A tyrosine flanked by an aspartate and a phenylalanine stands out in a loop of our target, a DUF4065 domain-containing protein from Leptospira. Around it lie helices carrying acidic, basic and aromatic side chains.

The target, possibly one domain of the protein: METKIDQMKSSEKEKLDQLILFFAIEHTKNSHRLLHMTMLLKFIDLFELTLLEDYGTPPIGFSYTAHPQGPVPEDLYGKIKTEKYTSNLFKVIKPNRSVSKGVVIQPLAKEYNLDYFSDIEIDKMYELIDKFSTNYQNNKAIIAATHKLKAWRSAWFNRRKQGQNKVPMNLRDMFDDKDNKYTLDNYEAYLTLKKY

The starting design, a 90-residue minibinder: MKKENKKLTLKQTRKWLRKNDYPILVYRQLVFVVLGDDEDLTRMMPVRKPNGNKAHVIIIKKGKKKTLSLIERDKDGKVVAKTFIEIIDE

Modelled complex:
Amino acid sequence: METKIDQMKSSEKEKLDQLILFFAIEHTKNSHRLLHMTMLLKFIDLFELTLLEDYGTPPIGFSYTAHPQGPVPEDLYGKIKTEKYTSNLFKVIKPNRSVSKGVVIQPLAKEYNLDYFSDIEIDKMYELIDKFSTNYQNNKAIIAATHKLKAWRSAWFNRRKQGQNKVPMNLRDMFDDKDNKYTLDNYEAYLTLKKY
Amino acid sequence: MKKENKKLTLKQTRKWLRKNDYPILVYRQLVFVVLGDDEDLTRMMPVRKPNGNKAHVIIIKKGKKKTLSLIERDKDGKVVAKTFIEIIDE
């Protein structure tokens, strides 16, 4: 079974790698610690899903599952958790002597390349760092932000059966048809173009 | 609403984008798609224009065909322009 990451075109994979490197470098600058997998996944959640909500086109194209701690892009999670994500820009490692099973992103490149991103995407990337990289060792604020995402809330509160720990998310649930019709039009165009 | 269909080289497209106040990153993304190694690639992104309008950018490479679509909207979401450019050889 192939993941979204395994199916990415070369330039799509490079954009994802540059995004991860950006979060790793900027999070380290602000927090003085390496970027842990959990924090990376929350940055990805908010980056993709708020841009989807605001503009109708997901900047990456992951599928998400609602977990207790917010959305999870399962393809990325699986690759990072098992240390199978490869990049020339960073390493995915488990720290020596850590008492946690956490995985961290260690930059190899000194600089990221923003040419892969639009101005709107770049603004979101810096916004997320500014808001959340001030919480050393505490993921509570960013997790709480992901709990506000409409597609997570719909999956978690409206479709979850008792005892389920994972519920598939429907990203159409990010849209309110009454106020943001053009974003829905953009999303439907995205869905059409991705099939071809 | 302004609606345009054009056939332009990459050089002509760069000039058109600049004349119409699109950020240089739109041209850079077009070049990545058109001249890159991927045989089929679709890239979509929102951008801002200096006048405060937003545009949805769609770049498609499929086989030998390369296209750029631009949908510009005002602050209320109303479409004010649609432009379609087929990229032709120099």

Every structure and effect on binding here is a computed estimate, not a measurement. Substitutions are always in the binder, and each mutant is built from and compared with the incumbent, the best design so far.

## Mutant 1

Q: What consequence does Gln29Phe/Val47Tyr have for binding?

A: Predicted binding becomes far weaker. Helical Gln29 lies against target Tyr116 and hydrogen-bonds to the backbone of target Asp115, while Val47 grazes target residues 118–120. Two aromatic rings may crowd this area, but the mutant has no reliable placement to inspect.

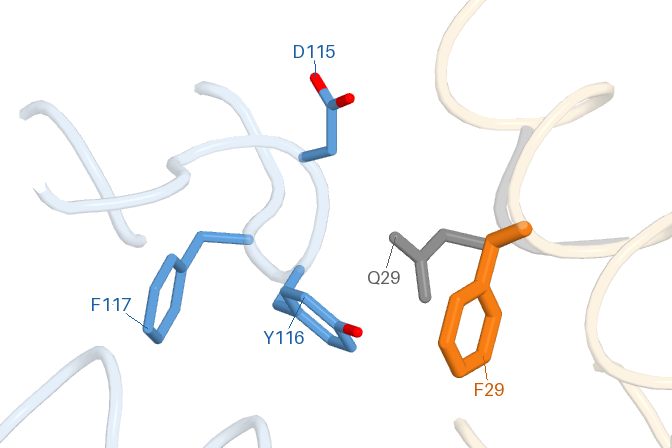
Gln29Phe, laid onto the earlier pose, near target Asp115, Tyr116 and Phe117, with the old side chain gray, the new orange and the target's residues blue. Dashes in these pictures mark polar contacts in a single prediction; the discussion ignores those that don't recur across predictions.

## Mutant 2

Q: Is Asp38Trp/Pro46Val good or bad for binding?

A: Very bad, by prediction. Loop residue Asp38 hydrogen-bonds to target Ser10 and Ser11, and strand residue Pro46 rests on target Tyr55 and Ile120. Tryptophan cannot accept hydrogen bonds as a carboxylate does, and valine lacks proline's rigidity. Either could matter, since no dependable pose emerges.

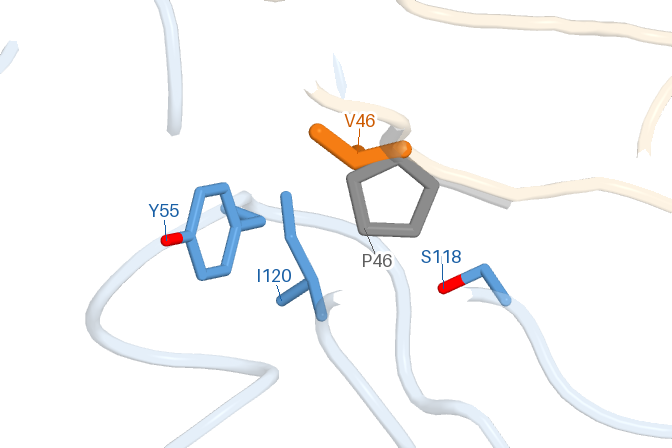
Pro46Val, laid onto the earlier pose, near target Tyr55, Ser118 and Ile120.

## Mutant 3

Q: What does Arg28Lys/Gln29Tyr/Leu41Phe do to the strength of the complex?

A: It greatly weakens the modelled complex. Arg28 forms a salt bridge with target Asp115, and Leu41 touches target Lys9 and Glu12. Lysine keeps the charge, so the two new rings are the likelier trouble, though the uncertain pose cannot confirm that.

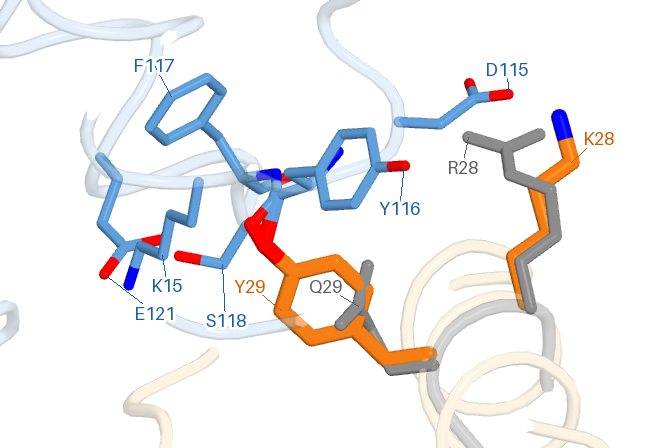
Gln29Tyr and Arg28Lys near target Asp115, Tyr116 and Phe117.

## Mutant 4

Q: Does Gln29Ile/His56Gln/Lys62Arg hold the target as well as before?

A: No, it is expected to hold far less well. Isoleucine cannot make Gln29's side-chain hydrogen bond, His56 gives up a ring that contacts target Thr57 and Asn186, and Lys62 only skims target Tyr196. Without a trustworthy pose, the cause stays open.

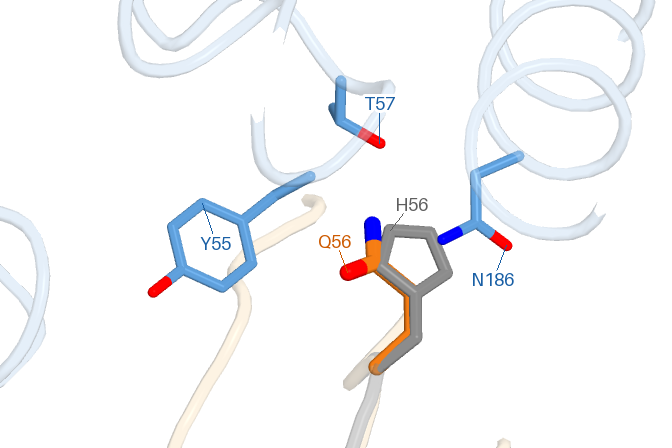
His56Gln, laid onto the earlier pose, near target Tyr55, Thr57 and Asn186.

## Mutant 5

Q: What news does Asp38Glu/Ile58Val bring for binding?

A: Bad news: predicted binding suffers greatly. The longer Glu38 keeps a hydrogen bond to the backbone of target Ser10 but loses those to target Ser11. Val58, one carbon shorter than isoleucine, scarcely reaches target Leu193. Binder residues 29, 32 and 41 also lose contacts, suggesting a broader loosening.

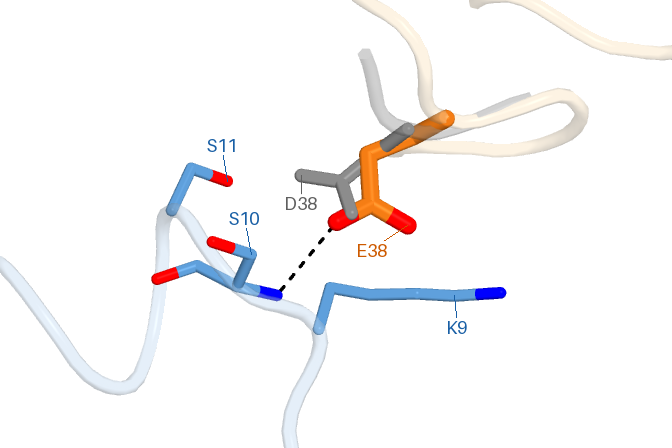
Asp38Glu near target Lys9, Ser10 and Ser11.

## Mutant 6

Q: How would Met45Ala/His56Leu change the interaction?

A: It would strengthen it greatly, by prediction, and this mutant becomes the incumbent. Both sit on strands. Ala45 only brushes target Ser118, where methionine rested, and Leu56 stays against target Asn186 while losing histidine's hydrogen bond to target Thr57. Lost contacts do not explain a gain; perhaps the new side chains let the strands settle better.

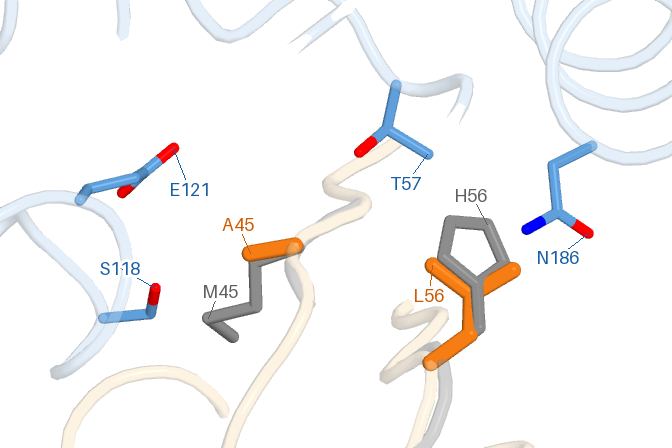
His56Leu and Met45Ala near target Thr57, Ser118, Glu121 and Asn186.

## Mutant 7

Q: What follows for binding from Asp38His/Ala45Ile?

A: Computed binding becomes far weaker. His38 touches target Ser11 but makes none of aspartate's hydrogen bonds, and Ile45 adds bulk with little contact. The binder's Arg28 also loses its salt bridge, and its Leu41 leaves target Lys9 and Glu12. Losing the serine anchor plausibly contributes.

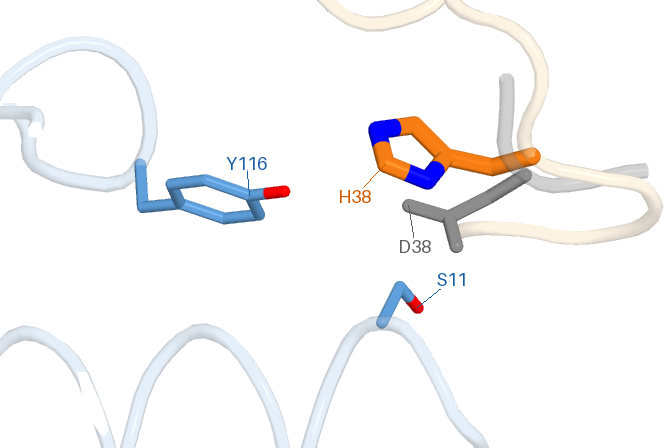
Asp38His near target Ser11 and Tyr116, with the old binder laid onto the new pose.

## Mutant 8

Q: Good or bad for binding: Lys62Met/Arg73Tyr?

A: Neither, in the prediction, so the incumbent stays. Met62 is as marginal to target Tyr196 as lysine is. Tyr73 keeps arginine's contact with target Tyr182 and adds a hydrogen bond to target Asn186, with no evident benefit.

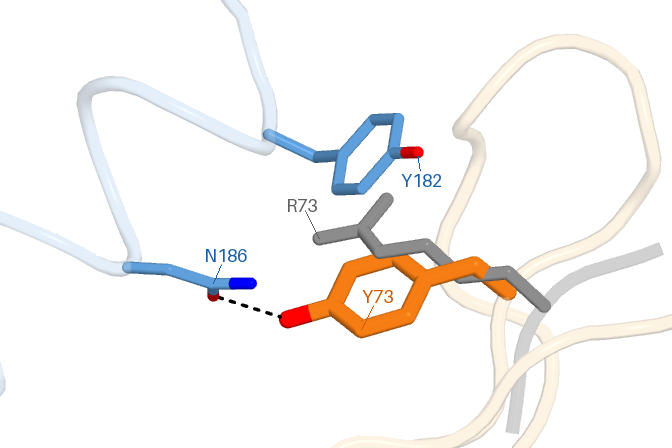
Arg73Tyr near target Tyr182 and Asn186.

## Mutant 9

Q: What does Arg48Asn/Lys62Val do to the complex's strength?

A: Nothing notable is predicted, and neither substitution is kept. Asn48 loses the salt bridge to target Asp123, but keeps the backbone bond to target Asp119 and the contact with target Ile120. Its new side-chain hydrogen bond to that same Asp119 may compensate. Val62 makes no lasting contact.

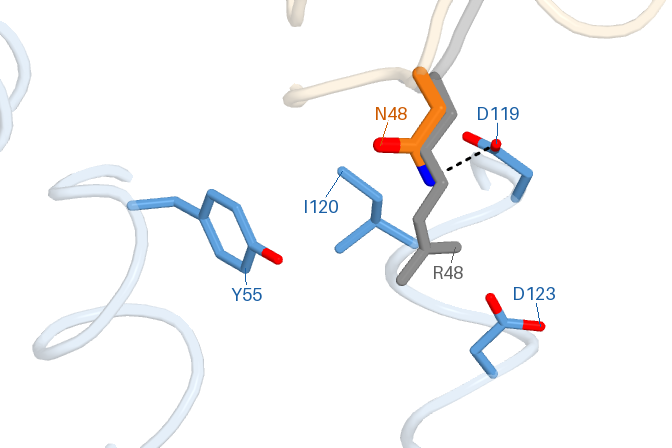
Arg48Asn near target Asp119, Ile120 and Asp123.

## Mutant 10

Q: Does Arg28Lys/Leu41Ile hold on as well as the incumbent?

A: Yes, and better in the model, so both are carried forward. Lys28 preserves the salt bridge to target Asp115 and also lies against that residue. Ile41 keeps target Lys9 but lets go of target Glu12. Closer packing at 28 or isoleucine's preference for strands could help; we cannot separate them.

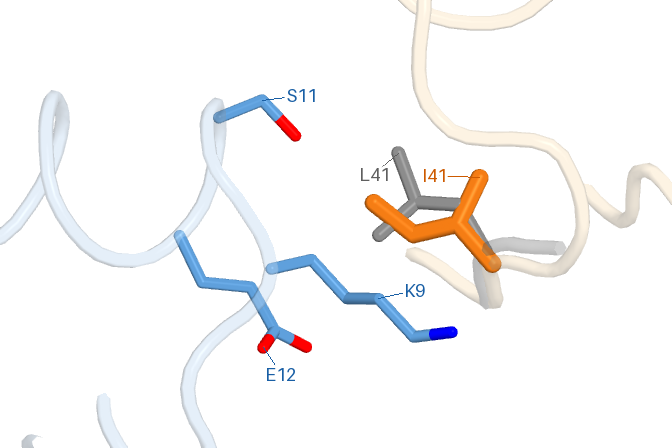
Leu41Ile near target Lys9, Ser11 and Glu12.

## Mutant 11

Q: How does binding take Arg43Met/Lys54Ile?

A: The predicted effect is neutral, and the incumbent stands. Met43 removes a positive charge near target Lys15, but also a hydrogen bond to the backbone of target Tyr116, so the effects may cancel. Ile54 keeps lysine's contact with target Tyr55 and adds target Ile120.

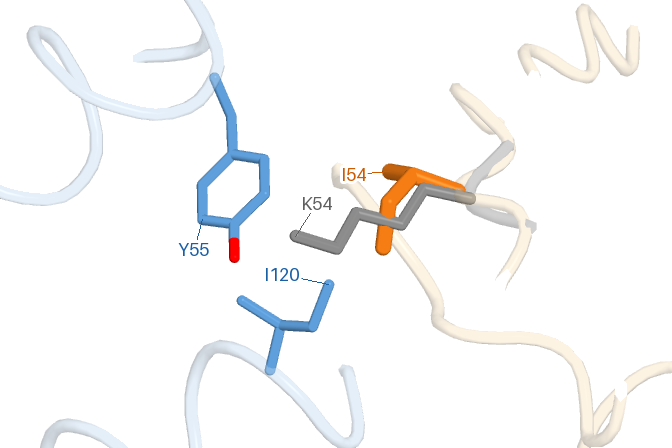
Lys54Ile near target Tyr55 and Ile120.

## Mutant 12

Q: How would Leu25Val/Pro46Leu alter the interaction?

A: We would expect a far weaker one. On the helix, Val25 still touches target Ser118 but loses target Asp119. Leu46 keeps proline's contacts, yet the binder's Thr42 loses its backbone bond to target Lys194. Proline may hold this strand in shape, though neither of its replacements is tested alone.

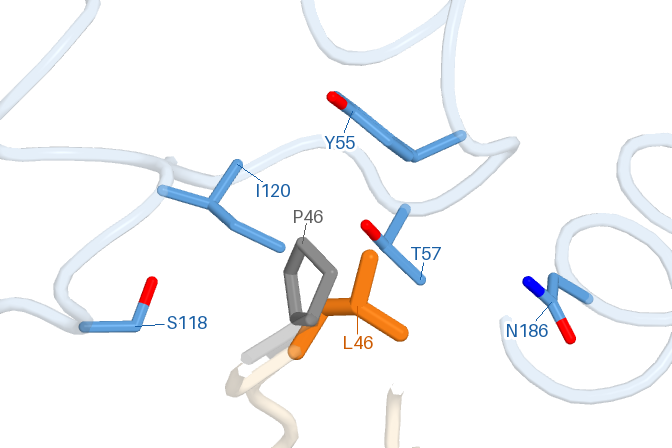
Pro46Leu near target Tyr55, Ser118 and Ile120.

## Mutant 13

Q: What consequence does Phe32Ile/Asp40Asn/Arg43Met have?

A: Predicted binding becomes stronger, giving a new incumbent. Ile32 contacts target Asp115 and Tyr116 just as the ring does. Asn40 keeps the backbone bond to target Lys9 while surrendering a salt bridge to target Lys195. Met43 again removes the like charge near target Lys15. Since mutant 11 includes it without gain, the other two may matter, but none is isolated.

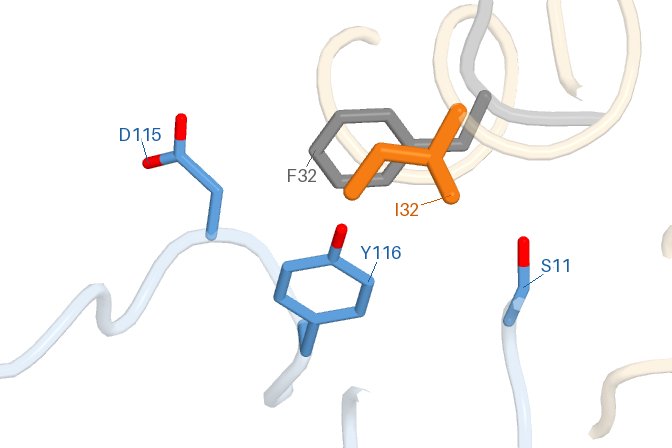
Phe32Ile near target Ser11, Asp115 and Tyr116.

## Mutant 14

Q: Is Ile41Leu/Lys54Pro good or bad?

A: Neither, as computed, and the incumbent remains. Leu41 regains target Glu12, while Pro54 leaves target Tyr55 and grazes target Tyr182. The binder's Arg48 trades its salt bridges for a hydrogen bond to target Tyr55, again suggesting that those bridges are dispensable.

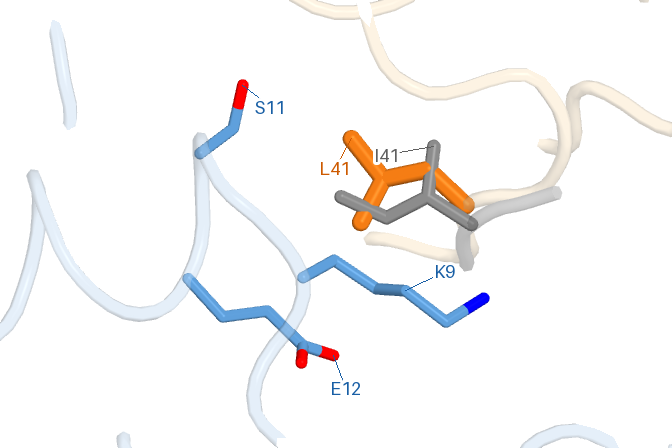
Ile41Leu near target Lys9, Ser11 and Glu12.

## Mutant 15

Q: What does Asp38Glu/Asn40Ala do to the complex?

A: Its modelled strength hardly changes, so neither is adopted. Unlike in mutant 5, Glu38 hydrogen-bonds to both target Ser10 and Ser11, suggesting that these bonds matter more than side-chain length. Ala40 keeps the bond to target Lys9, which needs only backbone.

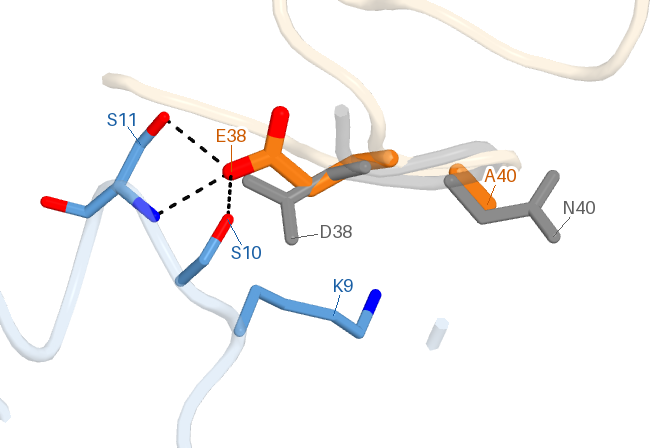
Asp38Glu and Asn40Ala near target Lys9, Ser10 and Ser11.

## Mutant 16

Q: Does Lys28Asn/Gln29Leu hold on as well as before?

A: Yes, about as well by prediction, leaving the incumbent in place. Asn28 touches target Asp115 without a salt bridge. Leu29 stays on target Tyr116 but loses glutamine's hydrogen bond, by now to the backbone of target Phe117. Neither polar link seems essential here, so the earlier losses involving position 29 may reflect shape or the accompanying substitutions.

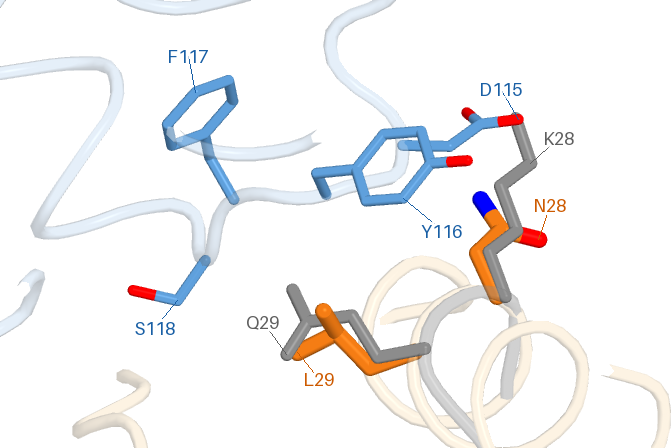
Gln29Leu and Lys28Asn near target Asp115, Tyr116 and Phe117.

## What the target wants

The best design is mutant 13, carrying Arg28Lys/Phe32Ile/Asp40Asn/Leu41Ile/Arg43Met/Met45Ala/His56Leu. It has a confidently modelled interface and is predicted to bind far better than the starting design.

Its sequence: MKKENKKLTLKQTRKWLRKNDYPILVYKQLVIVVLGDDENITMMAPVRKPNGNKALVIIIKKGKKKTLSLIERDKDGKVVAKTFIEIIDE

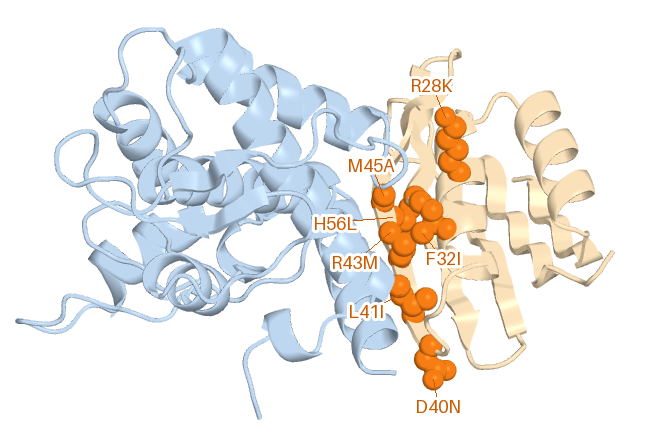
The final complex, with the target pale blue, the binder pale orange and side chains that differ from the start as orange spheres.

The predictions favor a carboxylate at binder position 38 that reaches target Ser10 and Ser11, and a strand whose backbone bonds through positions 40, 42, 46 and 48 to target Lys9, Lys194, Ser118 and Asp119. They favor Pro46 against target Tyr55 and Ile120, Met44 and Ile58 against target Leu193, and a small Ala45 paired with Leu56. On the binder's helix, Leu25, Lys28, Gln29 and Ile32 cover the target's 115–119 stretch, where fit appears to count for more than any one salt bridge.

Binder positions 48, 54, 62 and 73 look tolerant. The changes to avoid, each seen only in combination, are rings at 29 or 38, bulk at 47, replacing Pro46, and shortening Leu25 or Ile58.